# Design review: a helical minibinder against a PIN domain protein

A tryptophan stands out at this site on the target, a PIN domain-containing protein from Actinomycetota. It shares the surface with several aspartates, two glycines and the exposed backbone at the ends of helices. All structures and outcomes here are computed predictions, and none has been checked by experiment.

Target sequence: MSLLLDTHVILWWLTDDPALGADLRDRLDHDPDVYVSSASIWEIAMKQASGKLAGPADLPERVVGSGFLPLPIDARHTIEAARLPSIHRDPFDRILVAQARCEELTLVTRDPYCLRYDVAVLEL

Starting binder, 90 residues: SMLEELARIYKFAYEKGFEKMRRLVEAGKAPRNEEEYHAVAEEVVARARAELGGLNKDQARVVKRAVYAGAYEVWRPWLKRARALGEVPQ

Modelled complex:
């Protein structure tokens, strides 16, 4: 199955955070079918610009350079995100859920609100 | 730039994984299951890391991802064909 990482999972992978768990960490180190959305890159860059995320100034570039498959946002993703039930209001999370649905990817997340959508989830 | 360096490392490591697997497939020695595929990839990871030398933690992890991706690009279509032909188990 092909995976789509939420933004927290990307950050945990980069920082080798134990929140990720050993099995998932190992899988993400070698699985060739793991996607990172442009939405997550944007969220990381915005949080750094606003001072809400500590880390090296080049953190978005480190994510891009990590060799995960890029997943750009297209019109289908944005329309789907707008039409999701109002379970979660965070636009970044809504885009990720929409992309996972549109592209038939399994969303990797700890966010319990994502479990409430009709989307395949690999829960931490 | 850091992005250019990671891209260079990724390309180098990807090519190593790809070429190793290509040679095995052409020699009739393709891995027949996940365990054998991982063994091939890990050997290439170790060699690629040694050849590049001086890798920081992030770079070393990129090498692993790249080797596996390159090897899988060759192995996946071979495995699909081998399963369809009954030459390996589903």
């Amino acid at each position: 199955m092909s995976l789509l990482l939420d933004t927290h999972v990307i950050l945990w992978w980069l920082t080798d955070d134990p929140a990720l768990g050993a099995d998932l960490r190992d899988r993400l180190d070698h699985d060739p079918d793991v996607y990172v959305s442009s939405a997550s890159i944007w969220e990381i860059a915005m949080k750094q610009a606003s001072g809400k995320l500590a880390g090296p100034a080049d953190l978005p570039e480190r994510v891009v350079g990590s060799g995960f498959l890029p997943l750009p946002i297209d019109a289908r993703h944005t329309i789907e995100a707008a039409r999701l039930p109002s379970i979660h209001r965070d636009p970044f999370d809504r885009i990720l859920v929409a992309q996972a649905r549109c592209e038939e990817l399994t969303l990797v997340t700890r966010d319990p609100y994502c479990l409430r959508y009709d989307v395949a989830v690999l829960e931490l | 730039s850091m992005l250019e360096e990671l891209a260079r490392i990724y390309k180098f490591a990807y090519e190593k994984g790809f070429e190793k697997m290509r040679r095995l497939v052409e020699a009739g020695k393709a891995p027949r299951n996940e365990e054998e595929y991982h063994a091939v990839a890990e050997e290439v990871v170790a060699r690629a890391r040694a050849e590049l030398g001086g890798l920081n933690k992030d770079q070393a992890r990129v090498v692993k991802r790249a080797v596996y991706a390159g090897a899988y690009e060759v192995w996946r279509p071979w495995l699909k064909r081998a399963r369809a032909l009954g030459e390996v188990p589903q």

The binder's first helix lies along the target from D58 to G67. Its second helix touches target H30, and its third reaches the tryptophan, W13, and the target stretch from L28 to P32. Each mutant is compared with the parent sequence, meaning the best design at that point. Swaps always refer to the binder.

## 1. A60K and R76Q

Together, A60K and R76Q are predicted to stabilize the complex with the target. Both sit in the third helix, and neither position holds a steady target contact before or after. The contacts therefore do not explain the gain, and neither swap can be credited alone. Both enter the parent sequence.

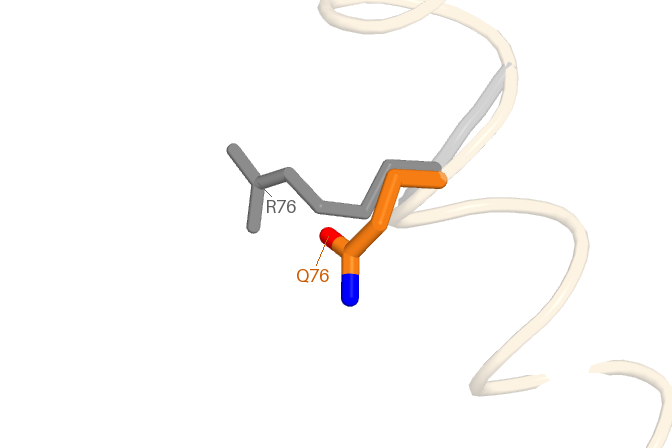
R76Q, with the old side chain in gray and the new in orange; target residues, blue in close-ups, are too distant to appear here. The close-ups each come from a single predicted structure, whose polar contacts are dashed; the text counts only contacts that most of the models share.

## 2. R61M and R65W

In prediction, R61M with R65W is a large setback. In the parent sequence, binder R61 lies against target W13, hydrogen-bonds to its backbone and forms a salt bridge with target D29. Binder R65, a turn further along the third helix, bonds to the backbone of target L28, D31, S66 and G67. The mutant cannot be placed reliably, probably because neither replacement reproduces arginine's charge and spread of hydrogen-bond donors. The parent sequence stays.

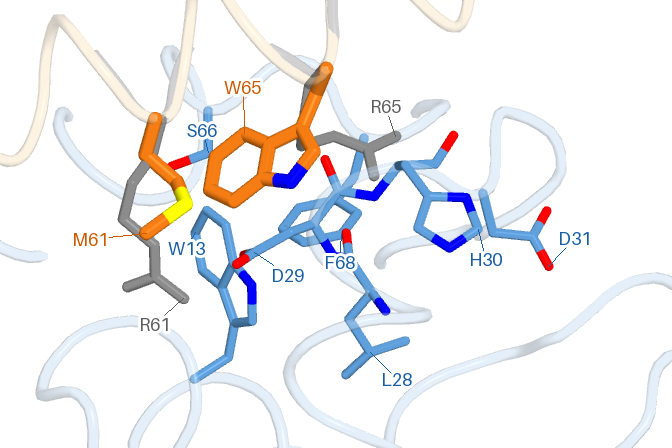
R61M and R65W, laid onto the parent's pose, with target W13, L28, D29, D31 and F68.

## 3. M2E, L6H and K57H

Following M2E, L6H and K57H, the complex shows greatly impaired predicted binding. Binder M2 rests against target D58 and R62; glutamate pairs with that arginine but brings like charge near the aspartate. Binder H6 only grazes target G65, where leucine sat closely, and binder H57 trades a salt bridge with target D16 for a hydrogen bond. The bridge from binder D58 to target R62 also disappears. Repulsion and looser packing may both contribute, and all three swaps are dropped.

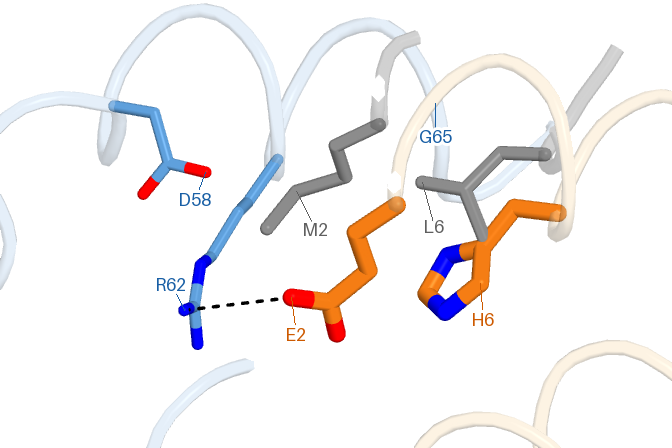
M2E and L6H beside target D58, R62 and G65.

## 4. V62T and Y68T

V62T with Y68T strongly destabilizes the modelled complex. In the parent's third helix, V62 meets target S66 and Y68 leans on target H30. Threonine adds polarity at the first position and removes an aromatic ring at the second. No dependable binding arrangement emerges, the two effects cannot be separated, and the pair is discarded.

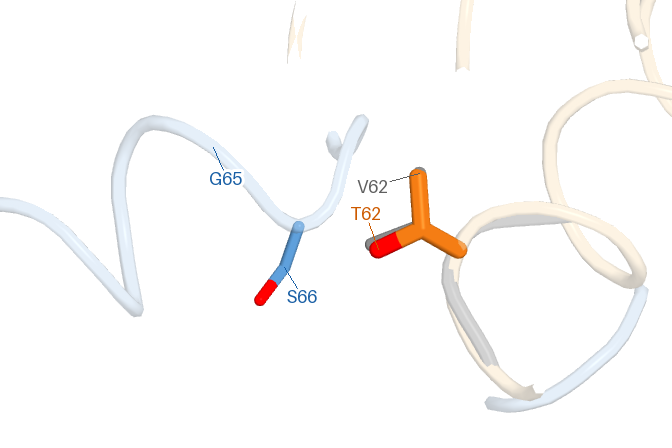
V62T, laid onto the parent's pose, near target G65 and S66.

## 5. L6F, R32V and V62T

L6F, R32V and V62T add up to a predicted improvement. Binder F6 covers target G65 as leucine did, and its flat ring may suit the backbone that glycine leaves exposed. Binder T62 exchanges valine's contact with target S66 for a hydrogen bond to the backbone of target G65. Binder position 32, in a loop, has no lasting contact either way.

Elsewhere, binder R61 gains a bond to the backbone of target L14, while binder K64 loses its salt bridge with target D26. No single swap can claim the gain, and all three are carried forward.

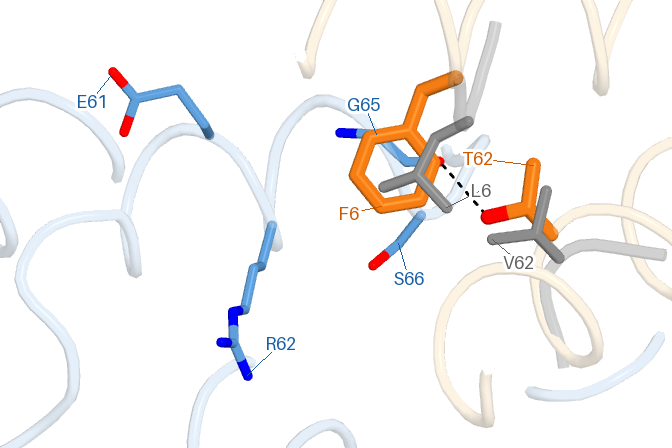
L6F and V62T with target E61, R62, G65 and S66.

## 6. F6N

After F6N, predicted binding is severely impaired. The ring over target G65 gives way to a small polar amide, and the binder no longer settles into a clear position. This lone swap suggests that the first helix needs a broad nonpolar surface here. The parent sequence keeps F6.

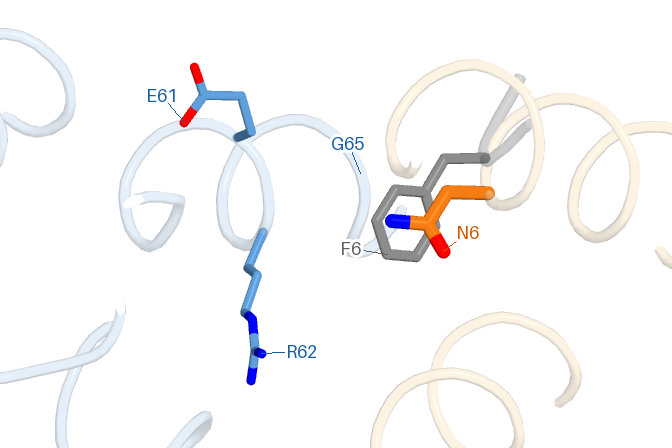
F6N facing target E61, R62 and G65.

## 7. H38L and Y68N

H38L and Y68N are predicted to destabilize the complex greatly. Binder positions 38 and 68, in the second and third helices, touch target H30 both before and after, so the contacts alone do not explain the loss. Aromatic rings may fit that histidine better than leucine and asparagine do. Neither swap is kept.

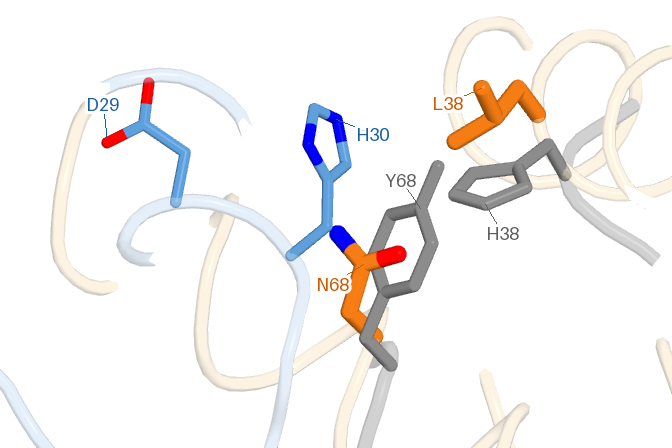
H38L and Y68N around target D29 and H30.

## 8. L3H and R65L

The computed verdict on L3H with R65L is a major setback. Binder L3 normally sits against target E61 and V64, while binder R65 contacts target W13 and F68 and bonds to the backbone of L28, D31 and G67. Leucine's side chain cannot make those bonds, and histidine makes position 3 more polar. Either could explain why the mutant lacks a reliable placement. The parent sequence stands.

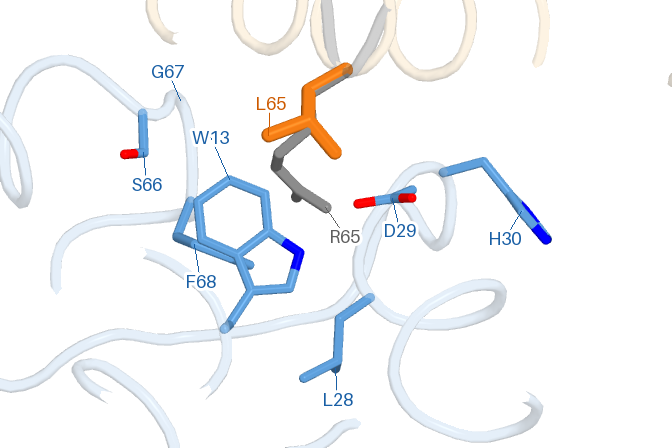
R65L, laid onto the parent's pose, among target W13, L28, G67 and F68.

## 9. R61H, R65L and Y72I

Following R61H, R65L and Y72I, modelled binding is far weaker. The third helix loses both arginines that bond to the target backbone, along with the tyrosine resting on target P32. No trustworthy complex results. The missing hydrogen bonds are a plausible cause, though the share due to Y72I is unknown. None is retained.

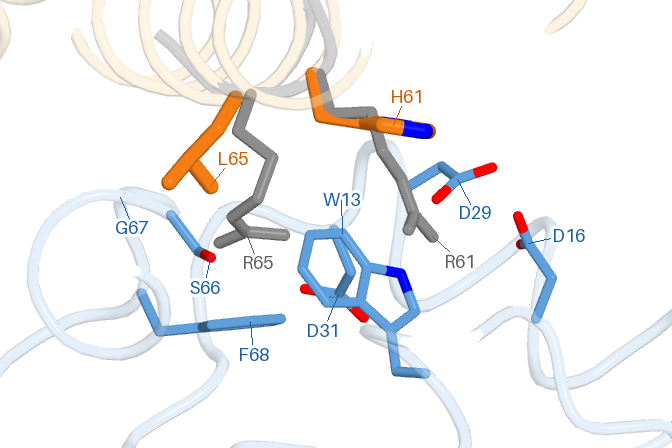
R61H and R65L, laid onto the parent's pose, with target W13, D16, D29, D31 and G67.

## 10. R61E, T62H and R65I

R61E, T62H and R65I sharply destabilize the predicted complex. In the parent sequence, binder R61 pairs with target D16 and D29, so glutamate would probably be repelled. Histidine may crowd the spot where binder T62 bonds to target G65, and isoleucine has no side-chain donors to replace those of binder R65. The binder's position becomes uncertain, and the mutant is set aside.

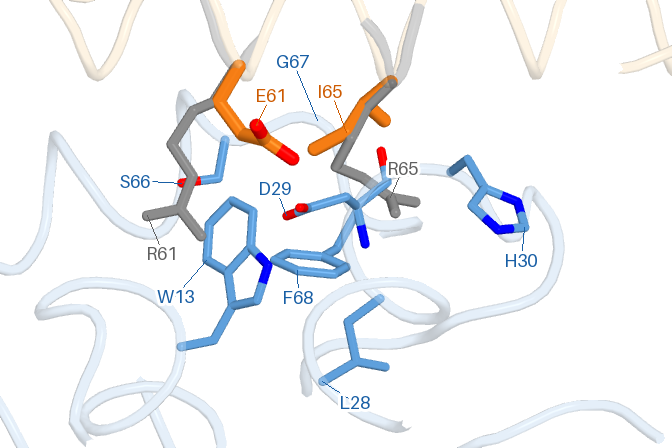
R61E and R65I, laid onto the parent's pose, near target W13, L28, D29 and F68.

## 11. K64S

K64S is a large predicted setback. This third-helix lysine lies along target D29, whereas serine only brushes target D29 and H30. The long side chain probably supplies useful packing, and its charge may suit the acidic surroundings even without a salt bridge. K64 remains in the parent sequence.

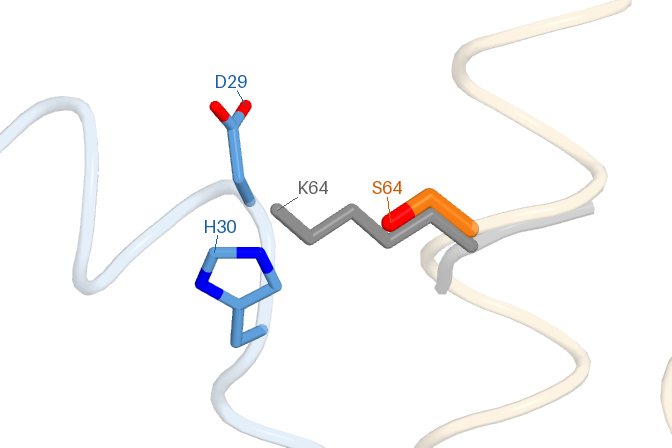
K64S next to target D29 and H30.

## 12. R61K, R65K and A69Y

With R61K, R65K and A69Y, the complex shows much poorer computed binding. Lysine preserves positive charge but lacks the flat guanidinium group that lets arginine bond to several backbone oxygens. Tyrosine adds bulk where binder A69 scarcely reaches target P32. The absence of a convincing pose hints that charge alone is insufficient, although crowding by the tyrosine could also be responsible. The parent sequence is unchanged.

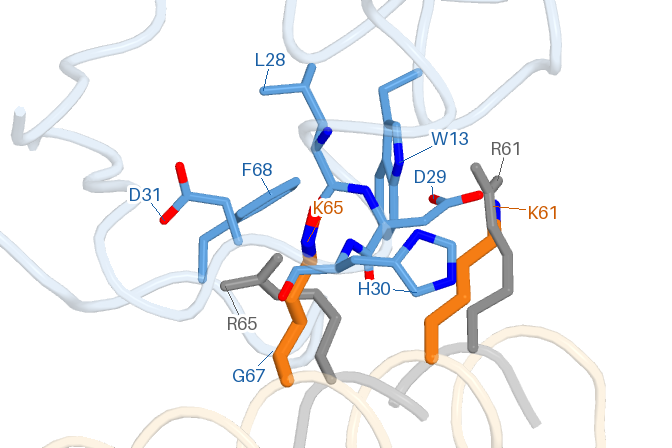
R61K and R65K with target W13, L28, D29, D31 and G67.

## 13. T62L and R83E

T62L with R83E is predicted to destabilize the complex. Binder L62 touches target S66 but gives up threonine's hydrogen bond to target G65. Binder position 83, late in the third helix, has no steady contact in either form. The lost bond is a reasonable explanation, but the charge reversal cannot be excluded. Both swaps are dropped.

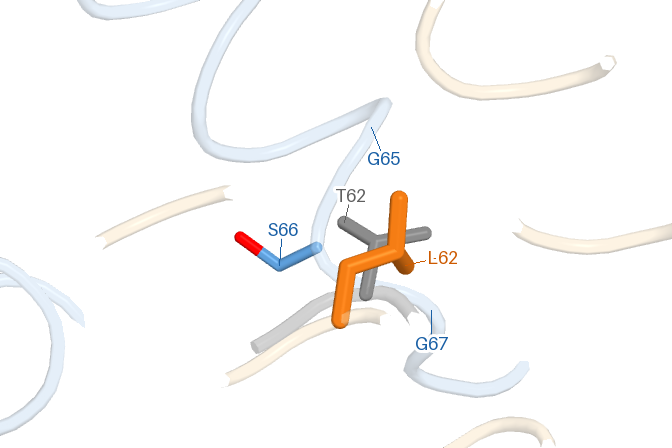
T62L beside target G65, S66 and G67.

## 14. R61M

On its own, R61M amounts to a severe setback in prediction. Methionine could still lie against target W13, but it cannot replace the bonds to the backbone of target W13 and L14 or the salt bridges with D16 and D29. The binder loses its well-defined placement, which points to arginine's charged tip as the important feature. The parent sequence keeps R61.

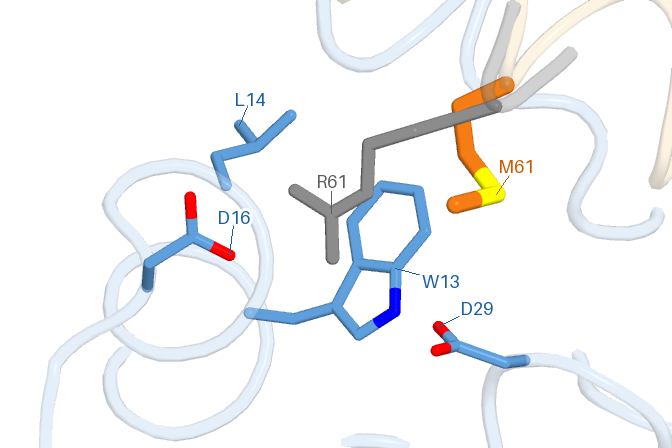
R61M among target W13, L14, D16 and D29.

## 15. F6L

Following F6L, predicted binding is heavily impaired. With the ring over target G65 gone, no reliable pose is found, even though leucine occupies this position in the starting binder. Context apparently matters. Mutant 4 also combines binder L6 with T62 and also loses its pose, so threonine may be useful only alongside phenylalanine. F6 stays.

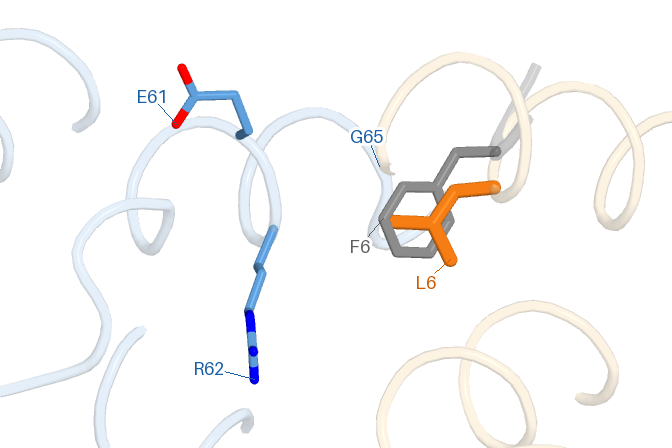
F6L opposite target E61, R62 and G65.

## 16. E73R

E73R stabilizes the modelled complex. Neither residue at this third-helix position touches the target consistently, so the contacts leave the gain unexplained. A more positive binder might complement the acidic target from a distance. The swap joins the parent sequence.

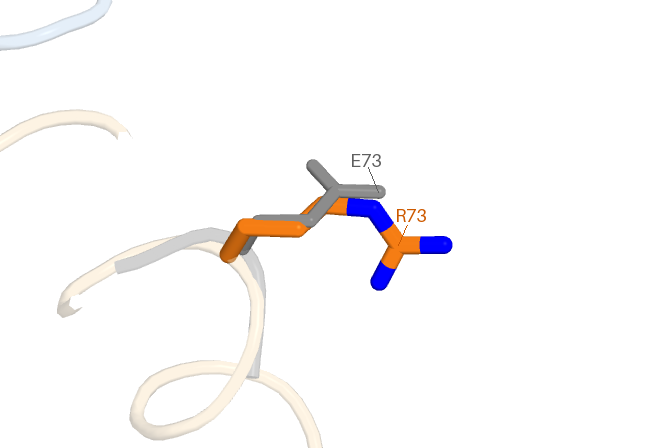
E73R, with no target residue near enough to be drawn.

## 17. F6I and R61M

F6I with R61M is a large computed setback. Binder F6 now spans target R62 and G65, a surface that branched isoleucine may cover poorly. Methionine again removes the polar links to target W13, L14, D16 and D29. The mutant has no dependable pose, and since R61M alone has that effect in mutant 14, little can be concluded about F6I. Neither is adopted.

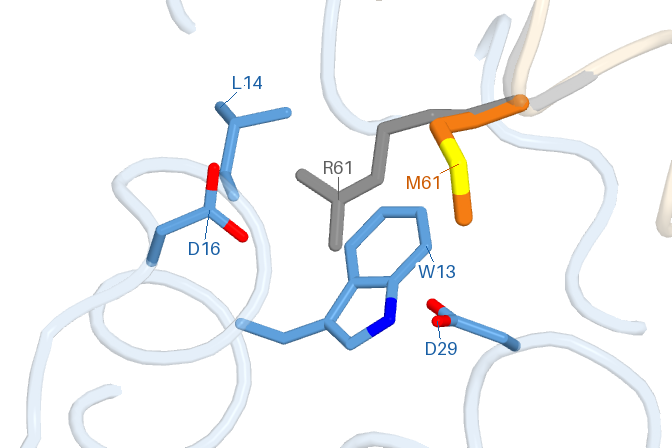
R61M, laid onto the parent's pose, with target W13, L14, D16 and D29.

## 18. D58E and R61Y

After D58E and R61Y, the complex is expected to bind far less well. Binder D58 forms a salt bridge with target R62, and glutamate keeps that charge on a longer side chain. Tyrosine cannot reproduce the salt bridges from binder R61 to target D16 and D29. That seems the likelier reason the placement becomes uncertain, though the swaps are not separated. The parent sequence stays.

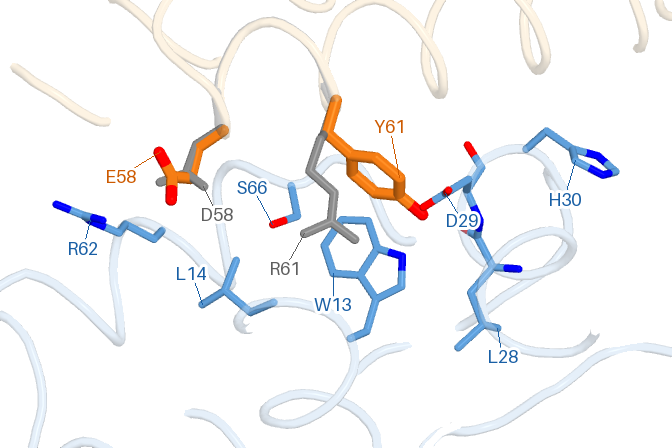
D58E and R61Y, laid onto the parent's pose, with target W13, L14, D29 and R62.

## The resulting design

The best design is mutant 16, which carries L6F, R32V, A60K, V62T, E73R and R76Q. It is predicted to be far better than the starting binder, and its interface is modelled with confidence.

Final sequence: SMLEEFARIYKFAYEKGFEKMRRLVEAGKAPVNEEEYHAVAEEVVARARAELGGLNKDQKRTVKRAVYAGAYRVWQPWLKRARALGEVPQ

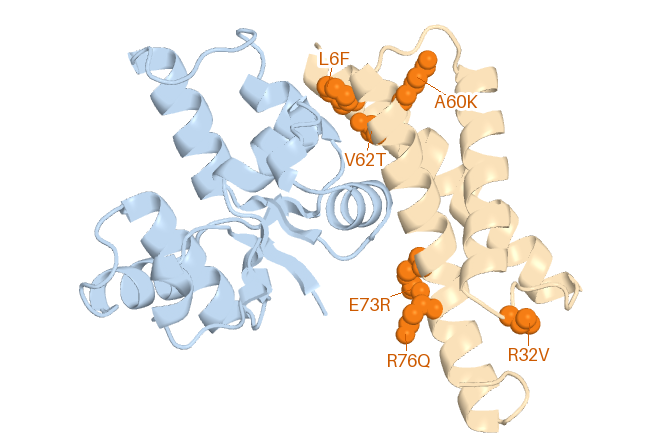
The whole final complex, with the target in pale blue, the binder in pale orange and the side chains that differ from the start as orange spheres.

## What this target wants from a binder

The predictions favor arginines at binder positions 61 and 65, where they lie against target W13 and donate hydrogen bonds to exposed backbone. R61 also pairs with target D16 and D29, and a lone swap supports its importance. Every mutant lacking R65 fares far worse, though each carries other swaps too.

They also favor phenylalanine at binder position 6, over target G65, together with threonine at 62 to bond to that glycine's backbone. Binder position 64 does better with a long lysine along target D29 than with serine. Less direct evidence supports nonpolar binder residues at 2 and 3, and rings at 38 and 68 against target H30. The best design also retains salt bridges from binder K57 to target D16 and from binder D58 to target R62, with binder Y72 on target P32. Added positive charge on the third helix, away from direct contacts, accompanies predicted gains for reasons that remain uncertain.

The predictions argue against replacing either central arginine, shrinking binder F6 or K64, or placing acidic side chains beside the target's aspartates.